Mutations in a nanobody designed against an Oscillospiraceae 8-oxo-dGTP diphosphatase

The starting design is a 116-residue nanobody (VHH) with no reliably predicted position on its target, an 8-oxo-dGTP diphosphatase from Oscillospiraceae. All structures and binding outcomes here are computed rather than measured.

Target sequence: MCSVSAAILYQHQKLLIGQRKAGDSCPLLWEFPGGKQESNETAERCVVRECREELGIVVKPLSVCYRTVYAYPDRTVRLIFFFVKKVCGKEQTYVHNKLLWVPPDKLKQYSFCPANHELIYKLSHTSLDIFEKIFGD

Starting nanobody sequence: QVQLQESGGGLVQAGGSLRLSCAASGNVDEILVIGWYRQAPGKEREFVAGIVLEVTLYADSVKGRFTISRDNAKNTVYLQMNSLKPEDTAVYYCAAKLVPERDPYWGQGTQVTVSS

Predicted complex (target, then binder):
């Protein structure tokens, strides 16, 4: 079983999603940026590192948004999704084919990896005032 | 649709504690937001605490004193109320919003009375 941390960024009433490259597993499907937790790494440090590596930005984790365990035919994955706030930087496509900022209610227009489907359904029905409470002071 | 059943209300001295429970049944997998509101006599119903996904939210008036938690095996949400004050006296309602429904489902309410 491996552990994955992923980042949910919210700015200007939109969430950041990335399209996986054609040569990757789940090719051309959309995801929240993230990656495998390394040895002796906390899930929070993992999501910060992955945002730097994949997007070139510095983020601060705010809270866990969602946890799930997904069983692929060959492997079980533990996923932890964090709400994170961008501290600085401009997101880059270091590992993704494309990056898009998408309003939550439009998330269902994009095809996501299967492990994300329940989360996408719930986020797409979450009102903007809840996101504003989570990400605001 | 869901059904919400509150319990745990009662009379307590100022400084005391109570634990409210809200058992949910029906289409519980469709619940997007679940939590607690309260209404004192002559006042509008106000938000107390809630759970959205795995995030807990609190009204400023109860932060540090109240804790909301969930037992997914029992489909039950709890409100632990500590350091109670007379101004916490109200009917406490469990409420849930389902995807895709806009209007919340309400329990019948449970009375909490805090004596000085």

Residues are numbered sequentially along each chain, not by an antibody scheme. Every mutation is in the nanobody, and each mutant is built on and compared with the best design so far.

The first mutant, I31V + L32T + P100D, is predicted to diminish binding. It shortens two hydrophobic side chains in CDR1, making one polar, and exchanges a rigid CDR3 proline for an acid. The nanobody's placement is uncertain both before and after, so the loss cannot be traced to a contact or to any one mutation.

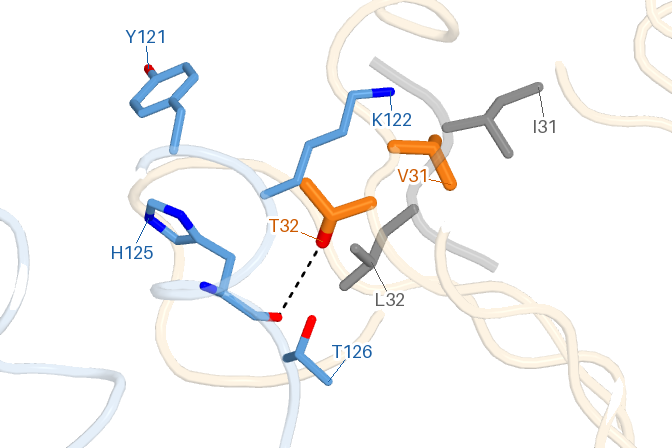
L32T and I31V near target Tyr121, Lys122, His125 and Thr126, with old side chains in gray, new ones in orange and target residues in blue. Dashes in these pictures mark polar contacts in a single prediction; the text goes by what most predictions agree on, which may be fewer bonds.

L53S, in CDR2, comes out behind in the prediction. Serine offers a small hydroxyl group where leucine offers a broad nonpolar surface. Less hydrophobic area to bury is a possible cause, but neither version docks dependably enough to show it.

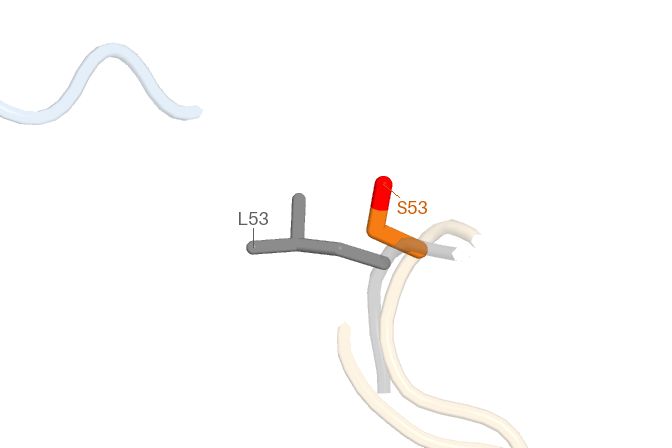
L53S, with the old binder laid onto the new pose and no target residue close enough to draw.

The combination E30S + L57I + D103P is expected to hurt. It removes an acid from each of CDR1 and CDR3, introduces a backbone-restricting proline, and moves the branch point of a CDR2 side chain. No settled interface emerges, and the three effects cannot be separated.

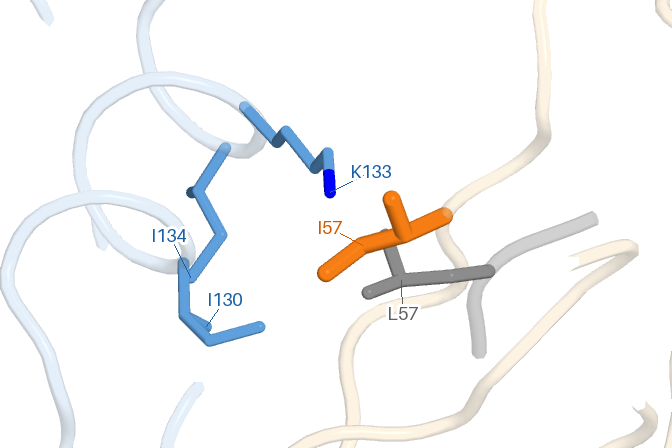
L57I beside target Ile130, Lys133 and Ile134.

I31V + L32M + E54V gives a predicted loss. The two CDR1 positions stay hydrophobic, one becoming smaller and the other more flexible, while CDR2 trades a negative charge for a short nonpolar group. The nanobody's position remains unresolved, leaving no contacts to explain the result.

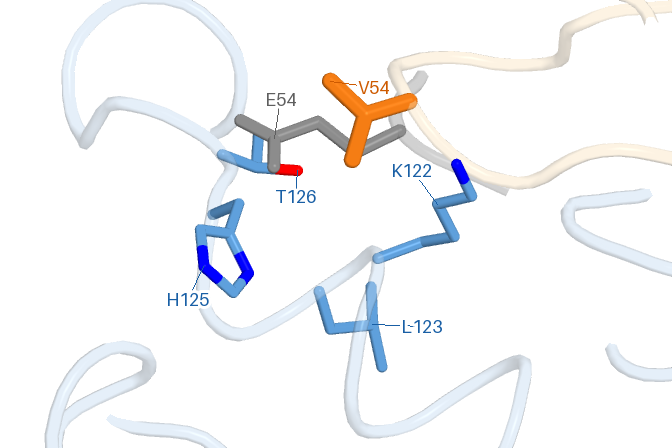
E54V near target Lys122, Leu123, His125 and Thr126, with the old binder laid onto the new pose.

With V52D, binding is predicted to weaken. This places a carboxylate at a hydrophobic CDR2 position, two residues from the nanobody's acidic Glu54. Such a charge is costly to bury without a partner, although the pose is too uncertain to say whether that happens here.

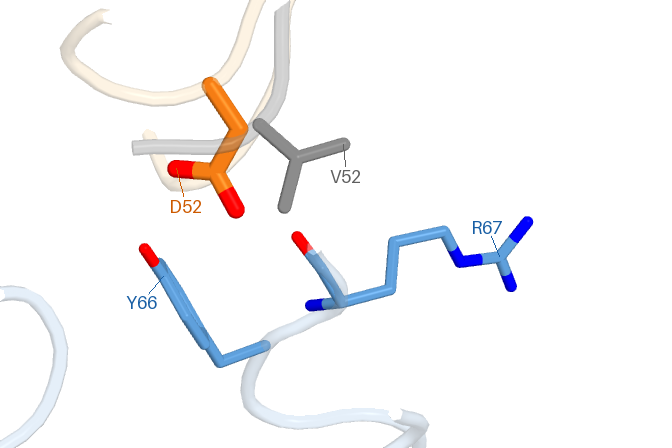
V52D near target Tyr66 and Arg67, with the old binder laid onto the new pose.

E54V on its own also falls behind in the prediction. Valine lacks the reach, charge and side-chain hydrogen bonding of glutamate. There is still no dependable pose, but the mutation is evidently unfavorable even without the CDR1 changes that accompanied it earlier.

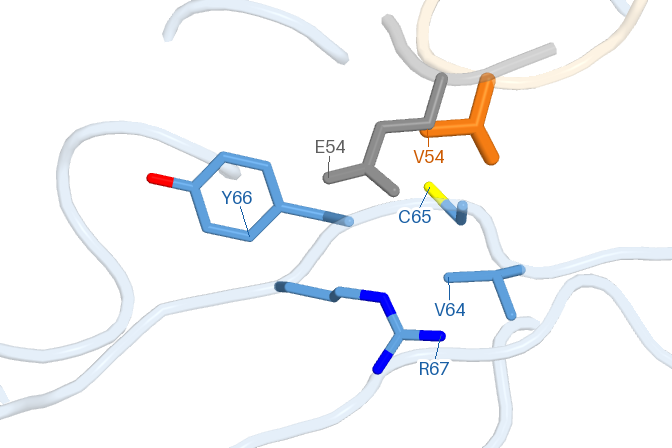
E54V beside target Val64, Cys65, Tyr66 and Arg67.

At the same CDR2 position, E54W is expected to hurt binding. Tryptophan supplies far more surface for packing than valine, yet it too fails to settle the nanobody on the target. The small size of valine therefore seems unlikely to be the whole problem.

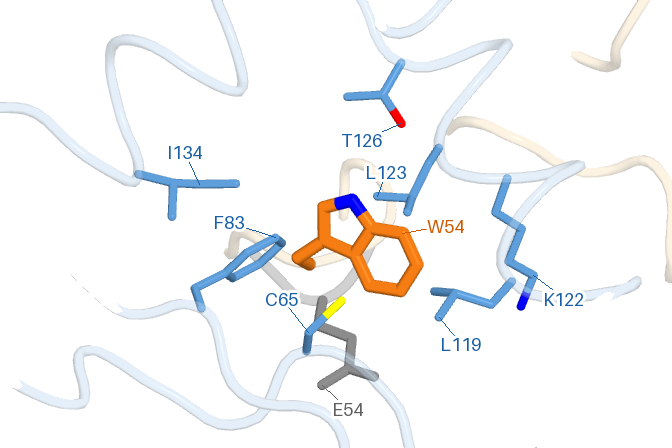
E54W among target residues including Cys65, Phe83, Leu119 and Leu123, with the old binder laid onto the new pose.

E54R is predicted to diminish binding as well. Arginine keeps a long, polar side chain but reverses its charge, and the docking stays uncertain. With small, aromatic and basic replacements all behind, a reasonable inference is that the acid itself is useful.

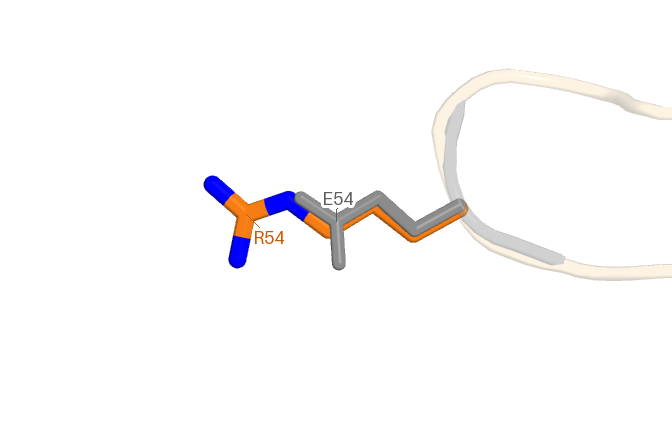
E54R, with the old binder laid onto the new pose and no target residue within drawing range.

For I31F + V55L + L57Y, the result is a predicted loss. All three side chains grow, one in CDR1 and two in CDR2, and two become aromatic. The added bulk yields no well-defined interface, and no single mutation can be blamed. The starting sequence is still the best design so far.

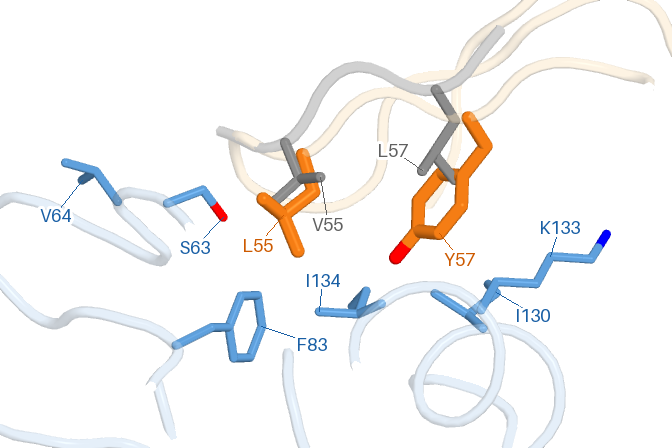
V55L and L57Y near target Ser63, Val64, Phe83, Ile130, Lys133 and Ile134.

V99I, in CDR3, is predicted to boost binding greatly. The nanobody now takes up a defined position, with Ile99 resting against Tyr121, Lys122 and His125 on a target helix. Isoleucine is just one carbon larger than valine, and may fit well against the two rings and the nonpolar stem of the lysine.

In this pose the nanobody's CDR2 also has clear partners. Val52 lies against target Ile130, Val55 against target Phe83, and Leu57 against target Lys133 and Ile134, while Glu54 meets the strand carrying target Cys65 to Arg67. The extra carbon may simply tip the prediction toward an arrangement that these residues already suit. V99I is carried forward as the best design so far.

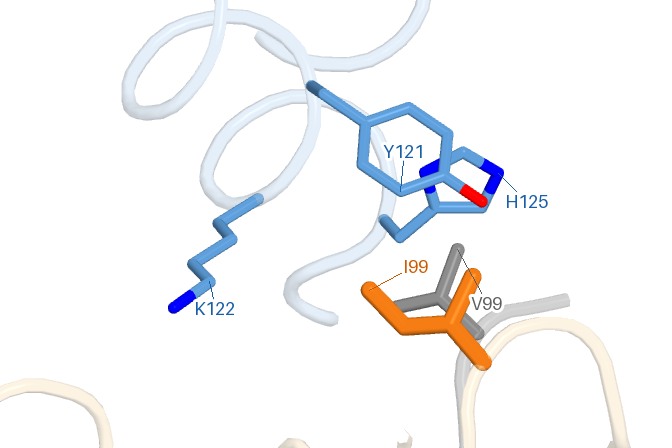
V99I against target Tyr121, Lys122 and His125.

V55N comes out far behind in the prediction. The nanobody's Val55 sits against the ring of target Phe83, and with asparagine there the whole complex loses its defined arrangement. A polar amide is probably a poor match for this nonpolar surface, which offers little to replace its hydrogen bonds with water.

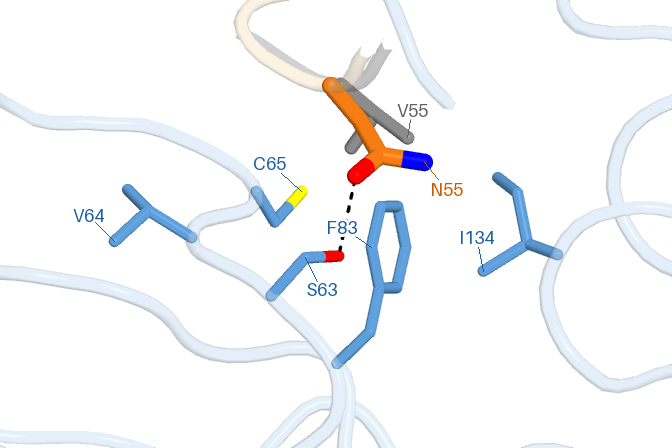
V55N near target Ser63, Val64, Cys65, Phe83 and Ile134.

V55K is predicted to weaken binding, though less severely. The nanobody stays docked, but in place of valine's packing on target Phe83, the lysine only grazes Ser63, Val64, Phe83 and Ile134 of the target. Its hydrocarbon stem may preserve some nonpolar contact while its charged tip reaches water, which could explain why it fares better than asparagine.

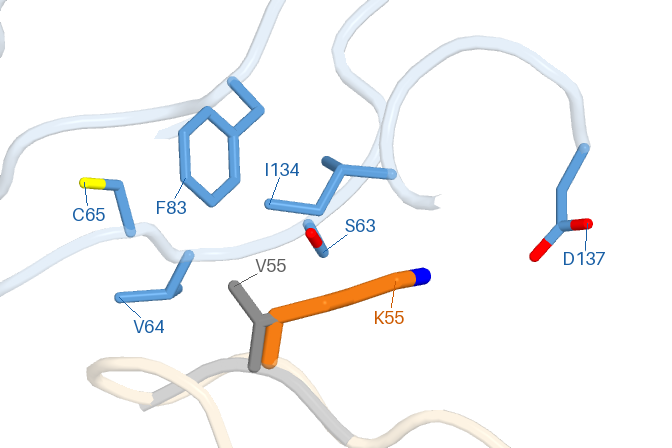
V55K near target Ser63, Val64, Cys65, Phe83, Ile134 and Asp137.

L57K brings a large predicted loss. Leu57 in CDR2 lies against the target's helical Lys133 and Ile134, and once it is replaced the nanobody can no longer be placed reliably. The likely costs are the removal of a branched hydrophobic contact and the arrival of a positive charge next to the target's own lysine.

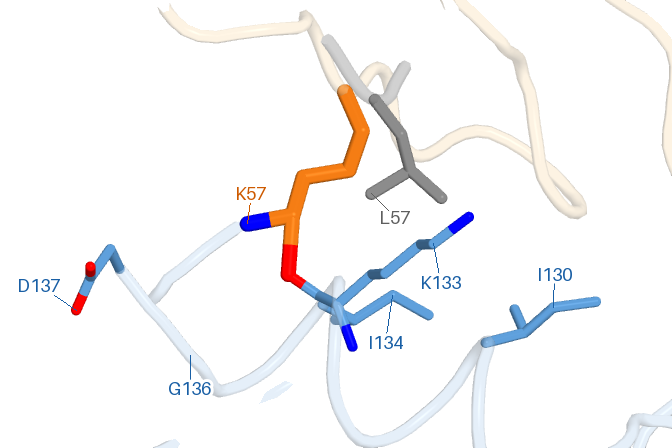
L57K near target Ile130, Lys133, Ile134, Gly136 and Asp137.

E54Y is expected to hurt binding badly. In the best design so far, Glu54 lies along target Cys65, Tyr66 and Arg67, and its backbone hydrogen-bonds to that of Cys65. It also makes a hydrogen bond to the backbone of Arg67 and a salt bridge with that residue's side chain. With tyrosine, the defined pose disappears. Tyrosine could in principle keep the backbone pairing, but it cannot form the salt bridge. Loss of that charge pair would also fit the results for valine, tryptophan and arginine, although those were tried before any pose was established.

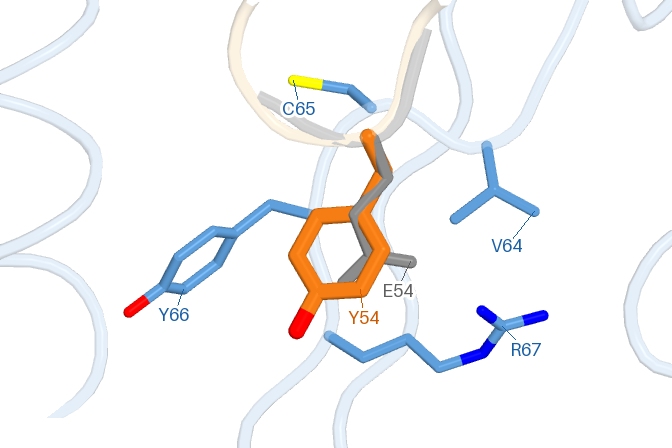
E54Y beside target Val64, Cys65, Tyr66 and Arg67.

E30S + V52Y + I99V is predicted to strengthen binding by a wide margin. In CDR2, where Val52 meets only target Ile130, Tyr52 spreads across target Phe83, Thr126, Ile130 and Ile134 and forms a hydrogen bond with Thr126. A large ring with a polar tip plausibly suits this hydrophobic patch with a threonine at its edge. Position 30 in CDR1 has no lasting contact with the target as either glutamate or serine. In CDR3, the restored Val99 keeps its contacts with target Tyr121 and His125 but gives up Lys122.

Elsewhere, the nanobody's Val33 now meets target Ile130, and its Pro100 meets target His125. The contacts point to Tyr52 as the likeliest source of the gain, but no mutant isolates it. Isoleucine at 99 is clearly not required in this setting. All three mutations are kept.

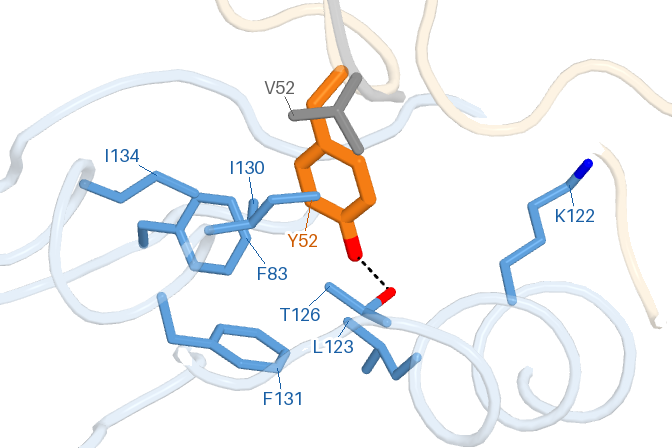
V52Y among target Phe83, Lys122, Leu123, Thr126, Ile130, Phe131 and Ile134.

That mutant is the best design overall. It comes out far ahead of the starting nanobody in the prediction and has a confidently modelled interface. Because position 99 returns to valine, it differs from the start only by E30S + V52Y.

Final nanobody sequence: QVQLQESGGGLVQAGGSLRLSCAASGNVDSILVIGWYRQAPGKEREFVAGIYLEVTLYADSVKGRFTISRDNAKNTVYLQMNSLKPEDTAVYYCAAKLVPERDPYWGQGTQVTVSS

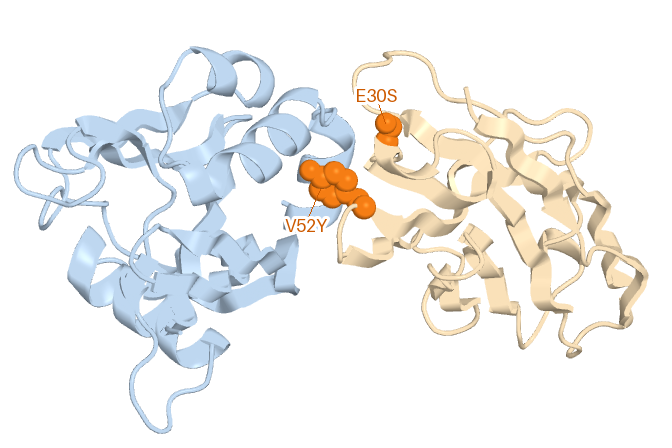
The whole final complex, with the target in pale blue, the nanobody in pale orange and the side chains that differ from the start as orange spheres.

Against this target, the predictions favor a binder whose CDR2 spans the strand around Cys65 and the hydrophobic surface formed by Phe83, Ile130 and Ile134. On the nanobody, they favor glutamate at 54 to pair with target Arg67, a compact nonpolar residue at 55 against target Phe83, and leucine at 57 against target Lys133 and Ile134. Tyrosine at 52 appears to suit the hydrophobic surface while hydrogen-bonding to target Thr126. Leu53 adds nonpolar contact with target Cys65 and Lys122.

The target's helix around His125 is held by CDR1 and CDR3. A branched hydrophobic residue at nanobody position 99, valine or isoleucine depending on the rest of the design, covers target Tyr121 and His125. The nanobody's Leu32 and Pro100 also rest on His125, and its Lys97 hydrogen-bonds to that residue's backbone. Nanobody Val33 against target Ile130 and framework Phe47 against target Lys133 complete the interface, though none of these supporting residues is tested alone.

The predictions most clearly disfavor removing the acid at nanobody position 54, placing asparagine or lysine at 55, and placing lysine at 57. Aspartate at 52 and serine at 53 are also predicted losses, on the weaker evidence of uncertain poses. Overall, they favor keeping the contact face of CDR2 largely hydrophobic, with polar groups where the target offers them a partner.